# Refining a minibinder against a GIY-YIG nuclease

The target is a GIY-YIG nuclease family protein from a Dependentiae bacterium.

Target sequence: MEFYLYILKCNDESYYIGHTENLEKRVSEHNEGLYKCYTFNRRPLKLVYTEKFTSRLEALTAERKIKKWTRQKKERLIMFGWKSFIK

Starting minibinder: MSEEEVEREAERIARAVVRNALEALRRGEPHVYVSVPQRFLQSRGAQLRFARALRRAMRRVLRENPDLPPRVKRFGRRYIRVAEDIIRDYQ

Computed backbone of the complex, before any changes:
């Protein structure tokens, strides 16, 4: 079973980070307004980053880590990928 | 990757960033990112070379187009800031 970390860019230029087992369904649900959460009043949303994991714990751990990052670090991940952080 | 290929791809990305941001602004949508192709990022040295090339290209595109909408210029400057962050990490 595959688990996905994802980043959505909101219409106000902010970012939402989450994880899911089904990317297409989750992004569609956010844009349709099925969730009364951060993204609801910030639609339309664009998927700008995904990463696949083999466990939910790994995806959740990555989500929690990235949520704490500055805007610039999130953008570095989106533009250049994880390899840009590895020394 | 040759220096010429790096410079050409960085130029392509910089112009695509501006073009895509203008289109997104027109449509009322979030700005679409142009990611750096992984083939240019295969080593720390390659990443540094690409970050420097991208910073140059983006600065040039913004300088040559001073009348761009502020939101588009701001989005382009985000790429410069990310490139600078990568360059700083290698120092």

All structures and binding effects described here come from computation, and none has been measured.

## Step 1: R81N

R81, in the binder's third helix, hydrogen-bonds through its backbone to the target's Q72. With R81N, predicted binding is stronger, and this design becomes the parent, the best so far and the base for further changes. The asparagine only grazes Q72, so the contacts do not explain the gain.

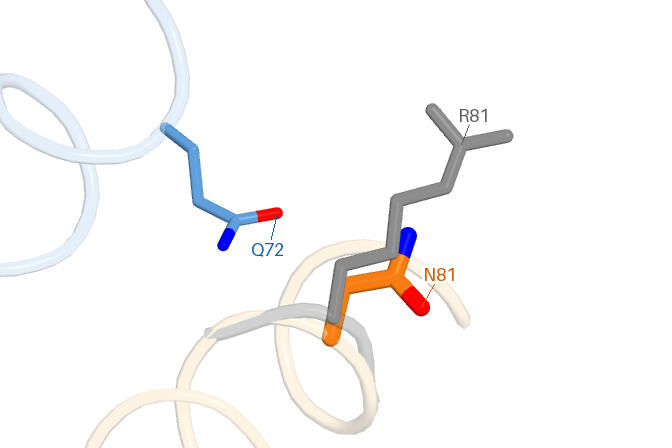
R81N beside the target's Q72, with the old side chain gray, the new one orange and target residues blue. Only one of the repeated predictions is pictured each time, with dashes for its possible hydrogen bonds; a bond that most other predictions lack is treated as absent in the text.

## Step 2: G28H/R78N

The binder's G28 lies in a loop, brushing the target's N11 and P44. Its R78, in helix 3, forms salt bridges with the target's E13 and E75, but also sits near the target's positively charged K9 and R71.

Predicted affinity falls, and the parent stays. H28 touches as lightly as the glycine did. N78 gives up the salt bridges, and the binder's Y33 loses its hydrogen bonds to the target's K9 and Y15. Either change could be responsible.

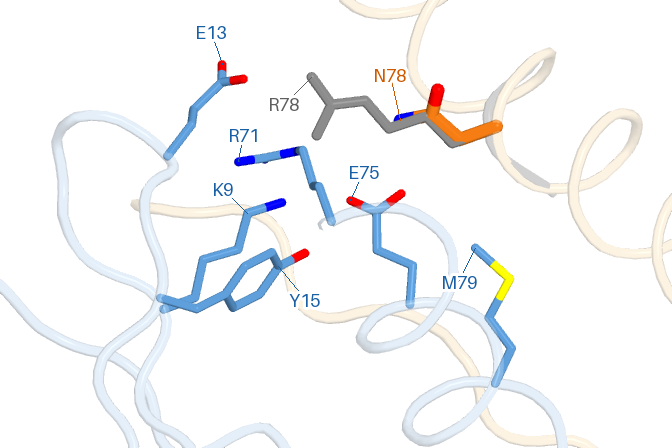
R78N with the target's K9, E13, Y15, R71, E75 and M79.

## Step 3: P30M/L54Y

The binder's loop residue P30 nestles against the target's K9 and K46, while L54 in helix 2 rests on the target's F80.

The modelled interaction gets much weaker, so both changes are dropped. M30 meets the target's N11 instead, Y54 finds no stable partner, and the binder's E29 loses its salt bridge to K46. Proline's rigid ring may hold the loop in shape, and tyrosine may fit poorly where leucine sat.

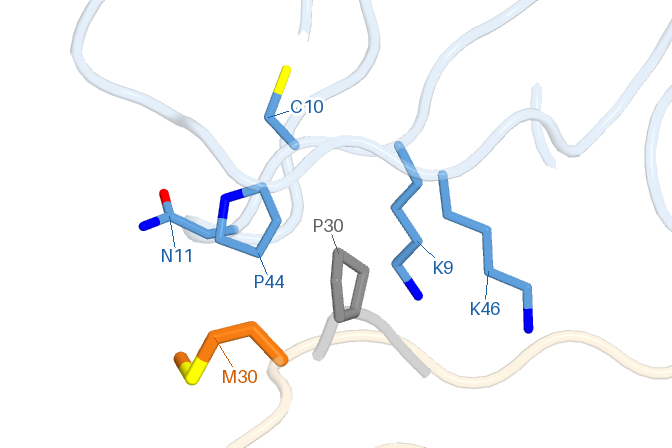
P30M among the target's K9, C10, N11, P44 and K46.

## Step 4: R44M/D85N

R44 in the binder's helix 2 leans on the target's K87, and D85 in helix 3 forms a salt bridge with the target's R76.

This variant is expected to be a weaker binder and is set aside. M44 still reaches K87. N85 touches the target's Q72 and hydrogen-bonds to R76, but has no charge to offer it. That lost attraction is a plausible cause, though R44M may contribute.

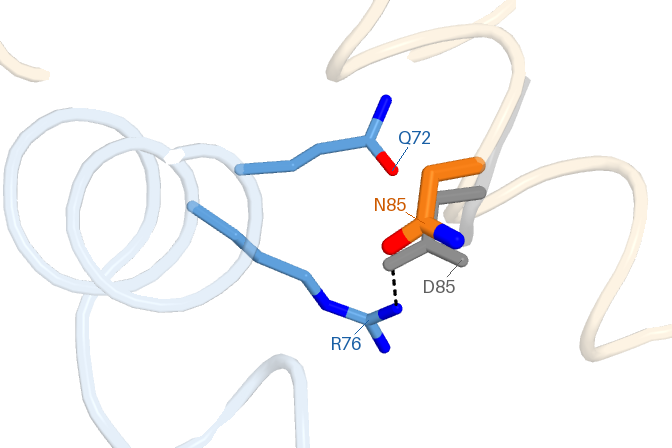
D85N next to the target's Q72 and R76.

## Step 5: R78K

The binder's R78 again has salt bridges to the target's E13 and E75, with the target's K9 and R71 close by.

Although the charge is conserved, predicted affinity is far lower, and the parent keeps its arginine. Lysine retains the bridge to E75, loses the one to E13 and remains near the target's R71. These differences alone do not establish why the drop is so large.

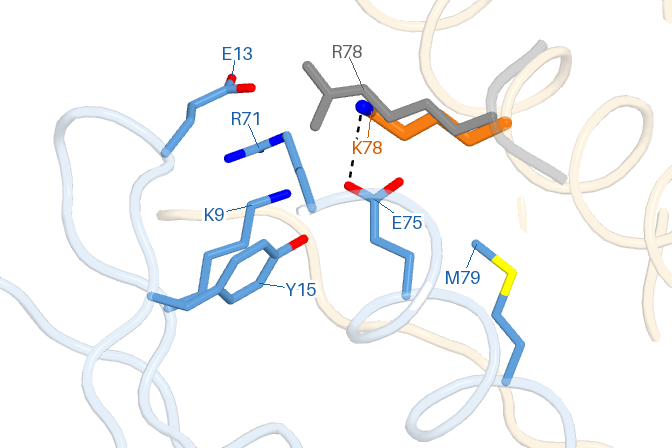
R78K amid the target's K9, E13, Y15, R71, E75 and M79.

## Step 6: Q47M/Y90F

The binder's Q47, in helix 2, hydrogen-bonds to the backbone of the target's K83. Y90, at the end of helix 3, skims the target's K83, S84 and I86.

Predicted affinity rises, and both changes enter the parent. M47 lies against the target's F80, K83 and S84, while F90 settles onto S84 and K87. Less polar side chains probably fit this surface more closely, though the credit cannot be divided between them.

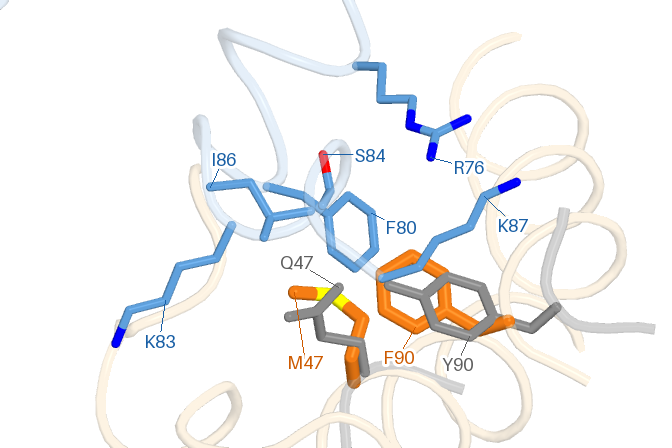
Q47M and Y90F with the target's R76, F80, K83, S84, I86 and K87.

## Step 7: H31F/D85E

H31, in the binder's loop, makes a backbone hydrogen bond to the target's K9. In the current parent, the binder's D85 hydrogen-bonds to the target's Q72.

The modelled interaction gets stronger, making this the new parent. F31 preserves the backbone bond. E85 keeps the bond to Q72 and also presses against the target's R76, forming a salt bridge. Glutamate's extra carbon may bring its charge within better reach, although H31F could share in the gain.

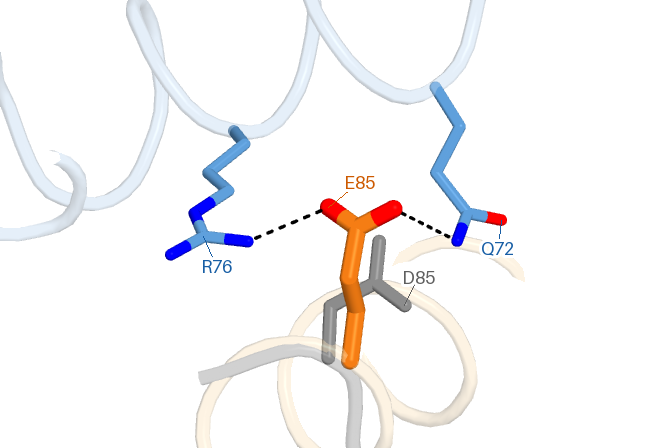
D85E beside the target's Q72 and R76.

## Step 8: R71K/R88E

Both positions are in the binder's helix 3. Its R71 forms a salt bridge with the target's E13, whereas R88 has no lasting contact with the target.

Predicted binding is about the same, so the parent is retained. K71 only brushes E13, and E88 stays clear of the interface. The bridge therefore seems dispensable, at least while position 71 stays positive.

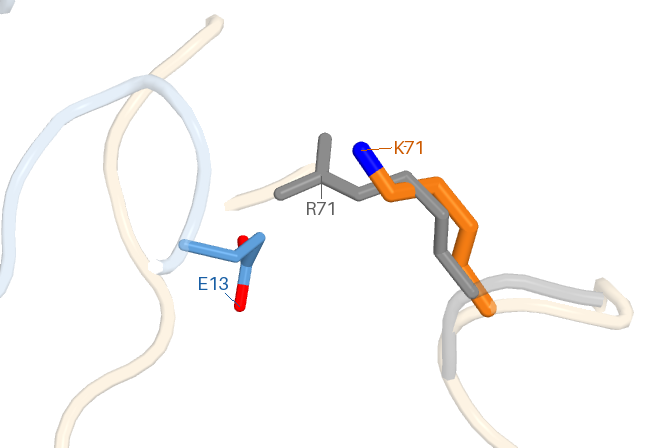
R71K near the target's E13.

## Step 9: K73R/R78S/R88E

In the binder's helix 3, neither K73 nor R88 engages the target consistently. R78 pairs with the target's E75 and lies against its like-charged R71.

Predicted affinity hardly moves, and none of the changes is kept. R73 and E88 remain uninvolved, while S78 just grazes the target's E75 and M79. Losing the salt bridge has no apparent cost, unless the other changes compensate.

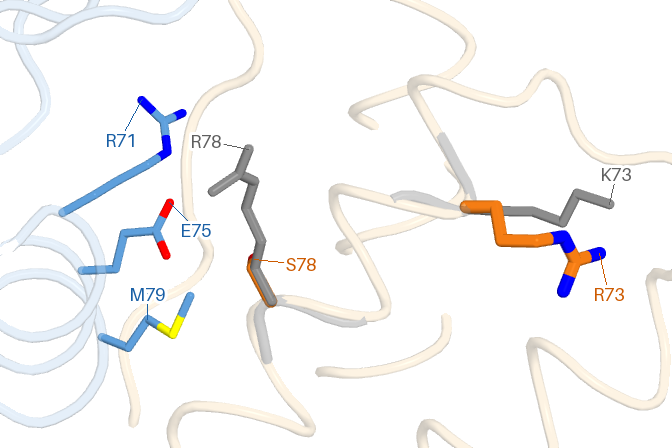
R78S and K73R with the target's R71, E75 and M79.

## Step 10: R78S

Here the binder's R78, lying against the target's R71 and E75, is replaced on its own.

The modelled interaction is essentially unchanged, and the parent stands. Serine again makes only glancing contact, so the other changes in step 9 were not needed to compensate. Arginine's attraction to E75 may be offset by repulsion from the target's R71. Since serine is tolerated, lost salt bridges alone are unlikely to explain steps 2 and 5.

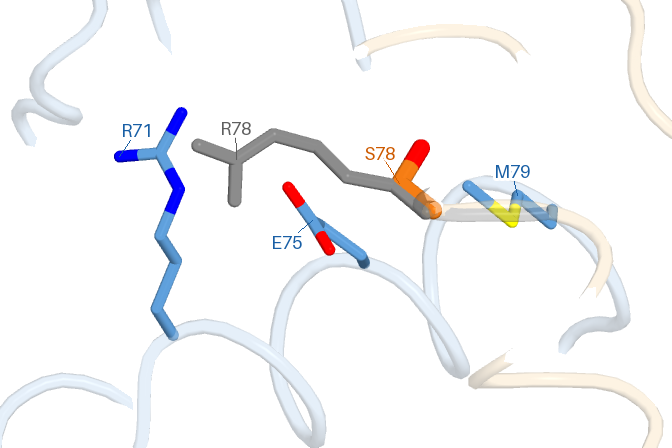
R78S beside the target's R71, E75 and M79.

## Step 11: I86W/F90E

Late in helix 3, the binder's I86 sits against the target's R76, F80 and S84. Its F90 covers the target's S84, I86 and K87.

Predicted binding is much weaker, and the pair is discarded. W86 keeps the same neighbors and hydrogen-bonds to the backbone of S84, while E90 turns to a salt bridge with R76. The binder's Y33 loses its hydrogen bonds to K9 and Y15. The new polar contacts probably cannot repay the lost phenyl ring, and tryptophan's bulk may shift the binder.

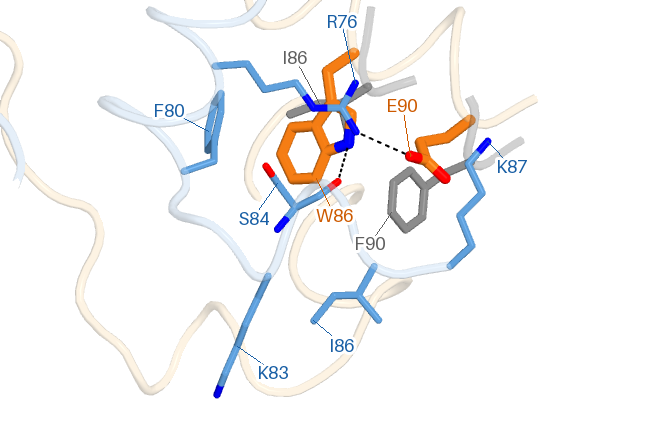
I86W and F90E with the target's R76, F80, K83, S84, I86 and K87.

## Step 12: Q42N/A51M/Y79H

The binder's loop residue Q42 lightly touches the target's K83, and A51 in helix 2 scarcely reaches the target's F80. Y79 in helix 3 rests on the target's M79.

Predicted affinity is higher, and all three changes are carried forward. N42 hydrogen-bonds to K83, M51 extends onto F80, and H79 stays against M79. The binder's S35 and V36 lose hydrogen bonds to the target's backbone. Fuller coverage of the hydrophobic F80 and the new bond to K83 may outweigh that loss, but no change is tested alone.

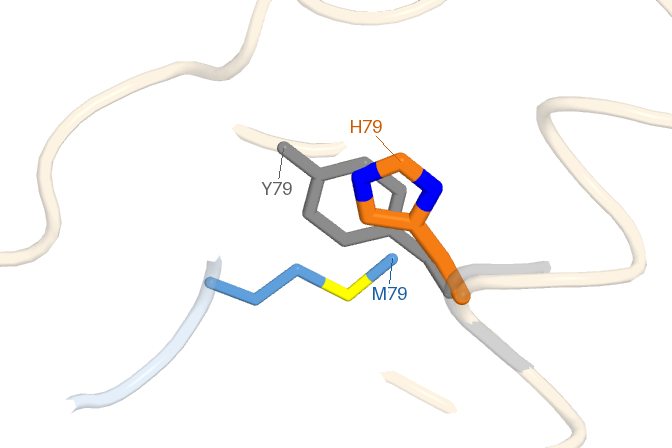
Y79H against the target's M79.

## Step 13: E85M/D89G

The binder's E85 and D89, a turn apart on helix 3, each form a salt bridge with the target's R76. E85 also hydrogen-bonds to the target's Q72.

The result is expected to be a weaker binder, leaving the parent in place. M85 merely rests on Q72, G89 has no stable contact, and the binder's I86 and F90 slip away from the target's S84. R76 is left without these acidic partners, and glycine may also loosen the helix.

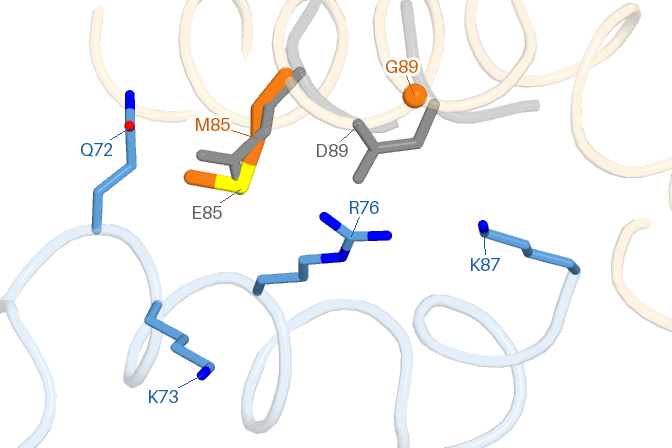
E85M and D89G with the target's Q72, K73, R76 and K87.

## Step 14: F31H/E85K/F90Y

The binder's F31 makes backbone hydrogen bonds to the target's K9 and E13. E85 engages the target's Q72 and R76, and F90 lies over the target's S84, I86 and K87.

Predicted affinity falls sharply, and the variant is rejected. It cannot be placed reliably on the target, so its contacts are unknown. Histidine and tyrosine both appeared in earlier parents, which casts suspicion on K85, a positive charge where R76 had an acidic partner.

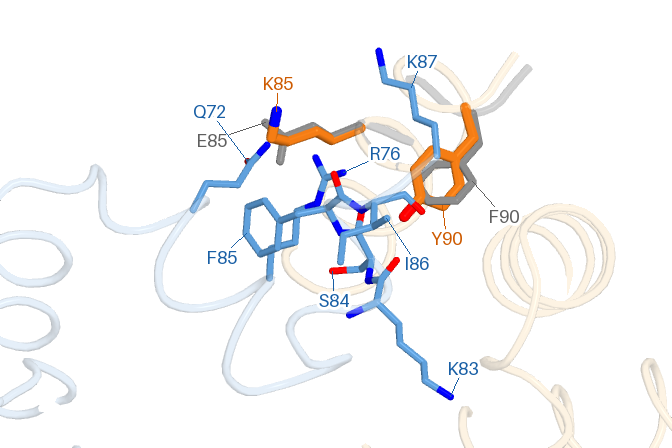
E85K and F90Y laid onto the parent's pose, with target residues including Q72, R76, S84 and K87.

## Step 15: P30E/H79F/F90L

The binder's P30 now fits among the target's K9, C10, P44, L45 and K46. H79 touches the target's M79, and F90 spans the target's S84, I86 and K87.

The modelled interaction gets far weaker, so the parent is unchanged. F79 keeps its contact, but L90 hardly reaches K87. E30 moves to the target's N11, and the binder's E29 loses its salt bridge to K46, just as in step 3. That repetition suggests proline organizes the loop, although both tests include other changes.

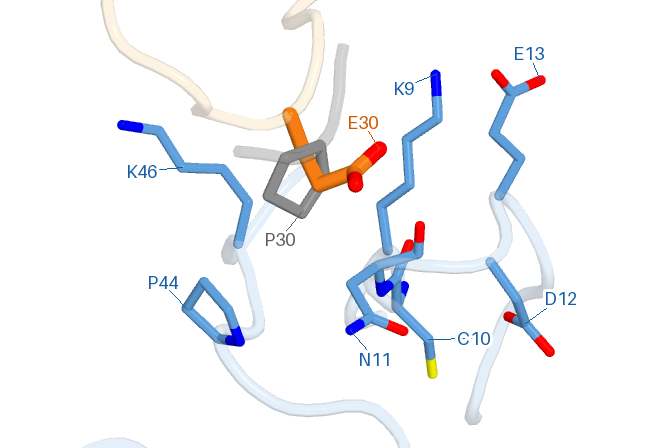
P30E with target residues including K9, C10, N11, P44 and K46.

## Step 16: V82L

V82, in the binder's helix 3, is tucked against the target's R76, M79 and F80.

With leucine, predicted binding is much weaker, and valine stays. L82 keeps R76 and M79, but trades F80 for the polar Q72 and E75. Farther away, the binder's P30 and Y33 lose touch with the target's L45 and V48, respectively. The site appears sized for valine, so that even one added carbon may displace the binder.

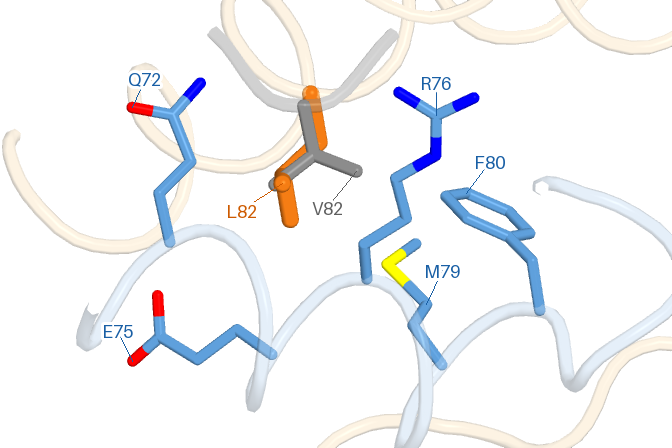
V82L among the target's Q72, E75, R76, M79 and F80.

## Step 17: R71E/D89G

On helix 3, the binder's R71 forms a salt bridge with the target's E13, and D89 forms one with the target's R76.

Predicted affinity is far lower, and neither change is adopted. Both new residues lose steady contact with the target. The drop exceeds that of step 13, which also included D89G. Unlike the lysine of step 8, E71 reverses the charge and may be repelled by E13.

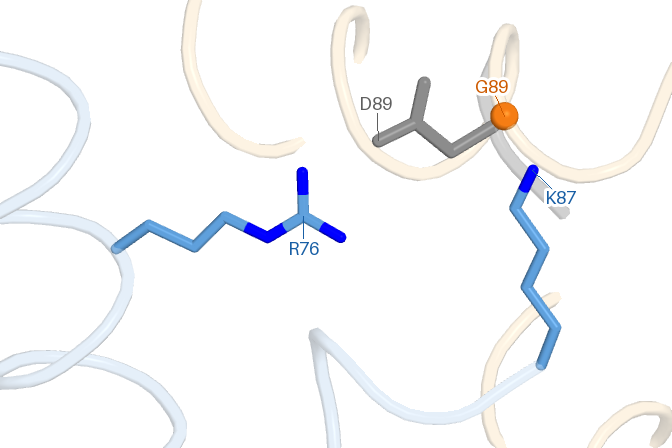
D89G near the target's R76 and K87.

## What this target wants from a binder

The best design is the parent from step 12, carrying H31F/Q42N/Q47M/A51M/Y79H/R81N/D85E/Y90F. Its predicted binding is much stronger than the starting design's, and its interface is modelled with confidence.

Final sequence: MSEEEVEREAERIARAVVRNALEALRRGEPFVYVSVPQRFLNSRGAMLRFMRALRRAMRRVLRENPDLPPRVKRFGRRHINVAEEIIRDFQ

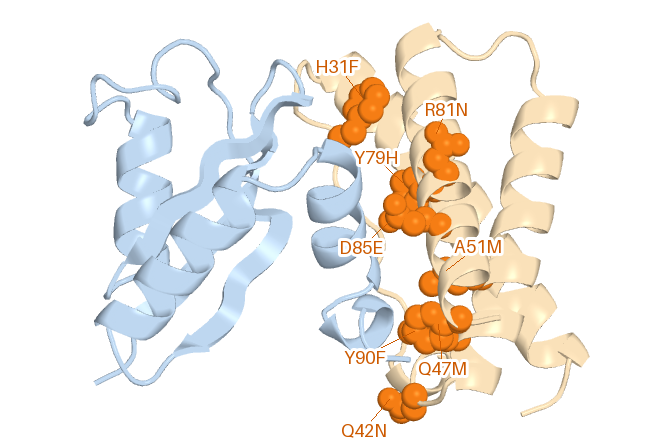
The final complex, with the target pale blue, the binder pale orange and side chains that differ from the start as orange spheres.

The predictions favor well-fitted hydrophobic side chains around the target's M79 and F80, supplied by the binder's V36, M51, L54, V82 and I86. The clearest size limit is at 82, where valine suits and leucine does not. Nearby, the best design uses N42, M47 and F90 to engage the target's stretch from K83 to K87. Every variant that replaces F90 fares poorly, though always alongside other changes.

They also favor acidic residues at binder positions 85 and 89, facing the target's R76, and a positive residue at 71, near the target's E13. Against the target's strands, they favor keeping P30, with E29 paired to the target's K46 and Y33 hydrogen-bonded to its K9 and Y15.

The changes to avoid, on these predictions, are replacing that proline, adding bulk at 54, 82 or 86, removing the acids at 85 and 89, and reversing the charge at 71 or 85. Binder position 78 accepts arginine or serine but not lysine, a reminder that a chemically conservative change can still be costly.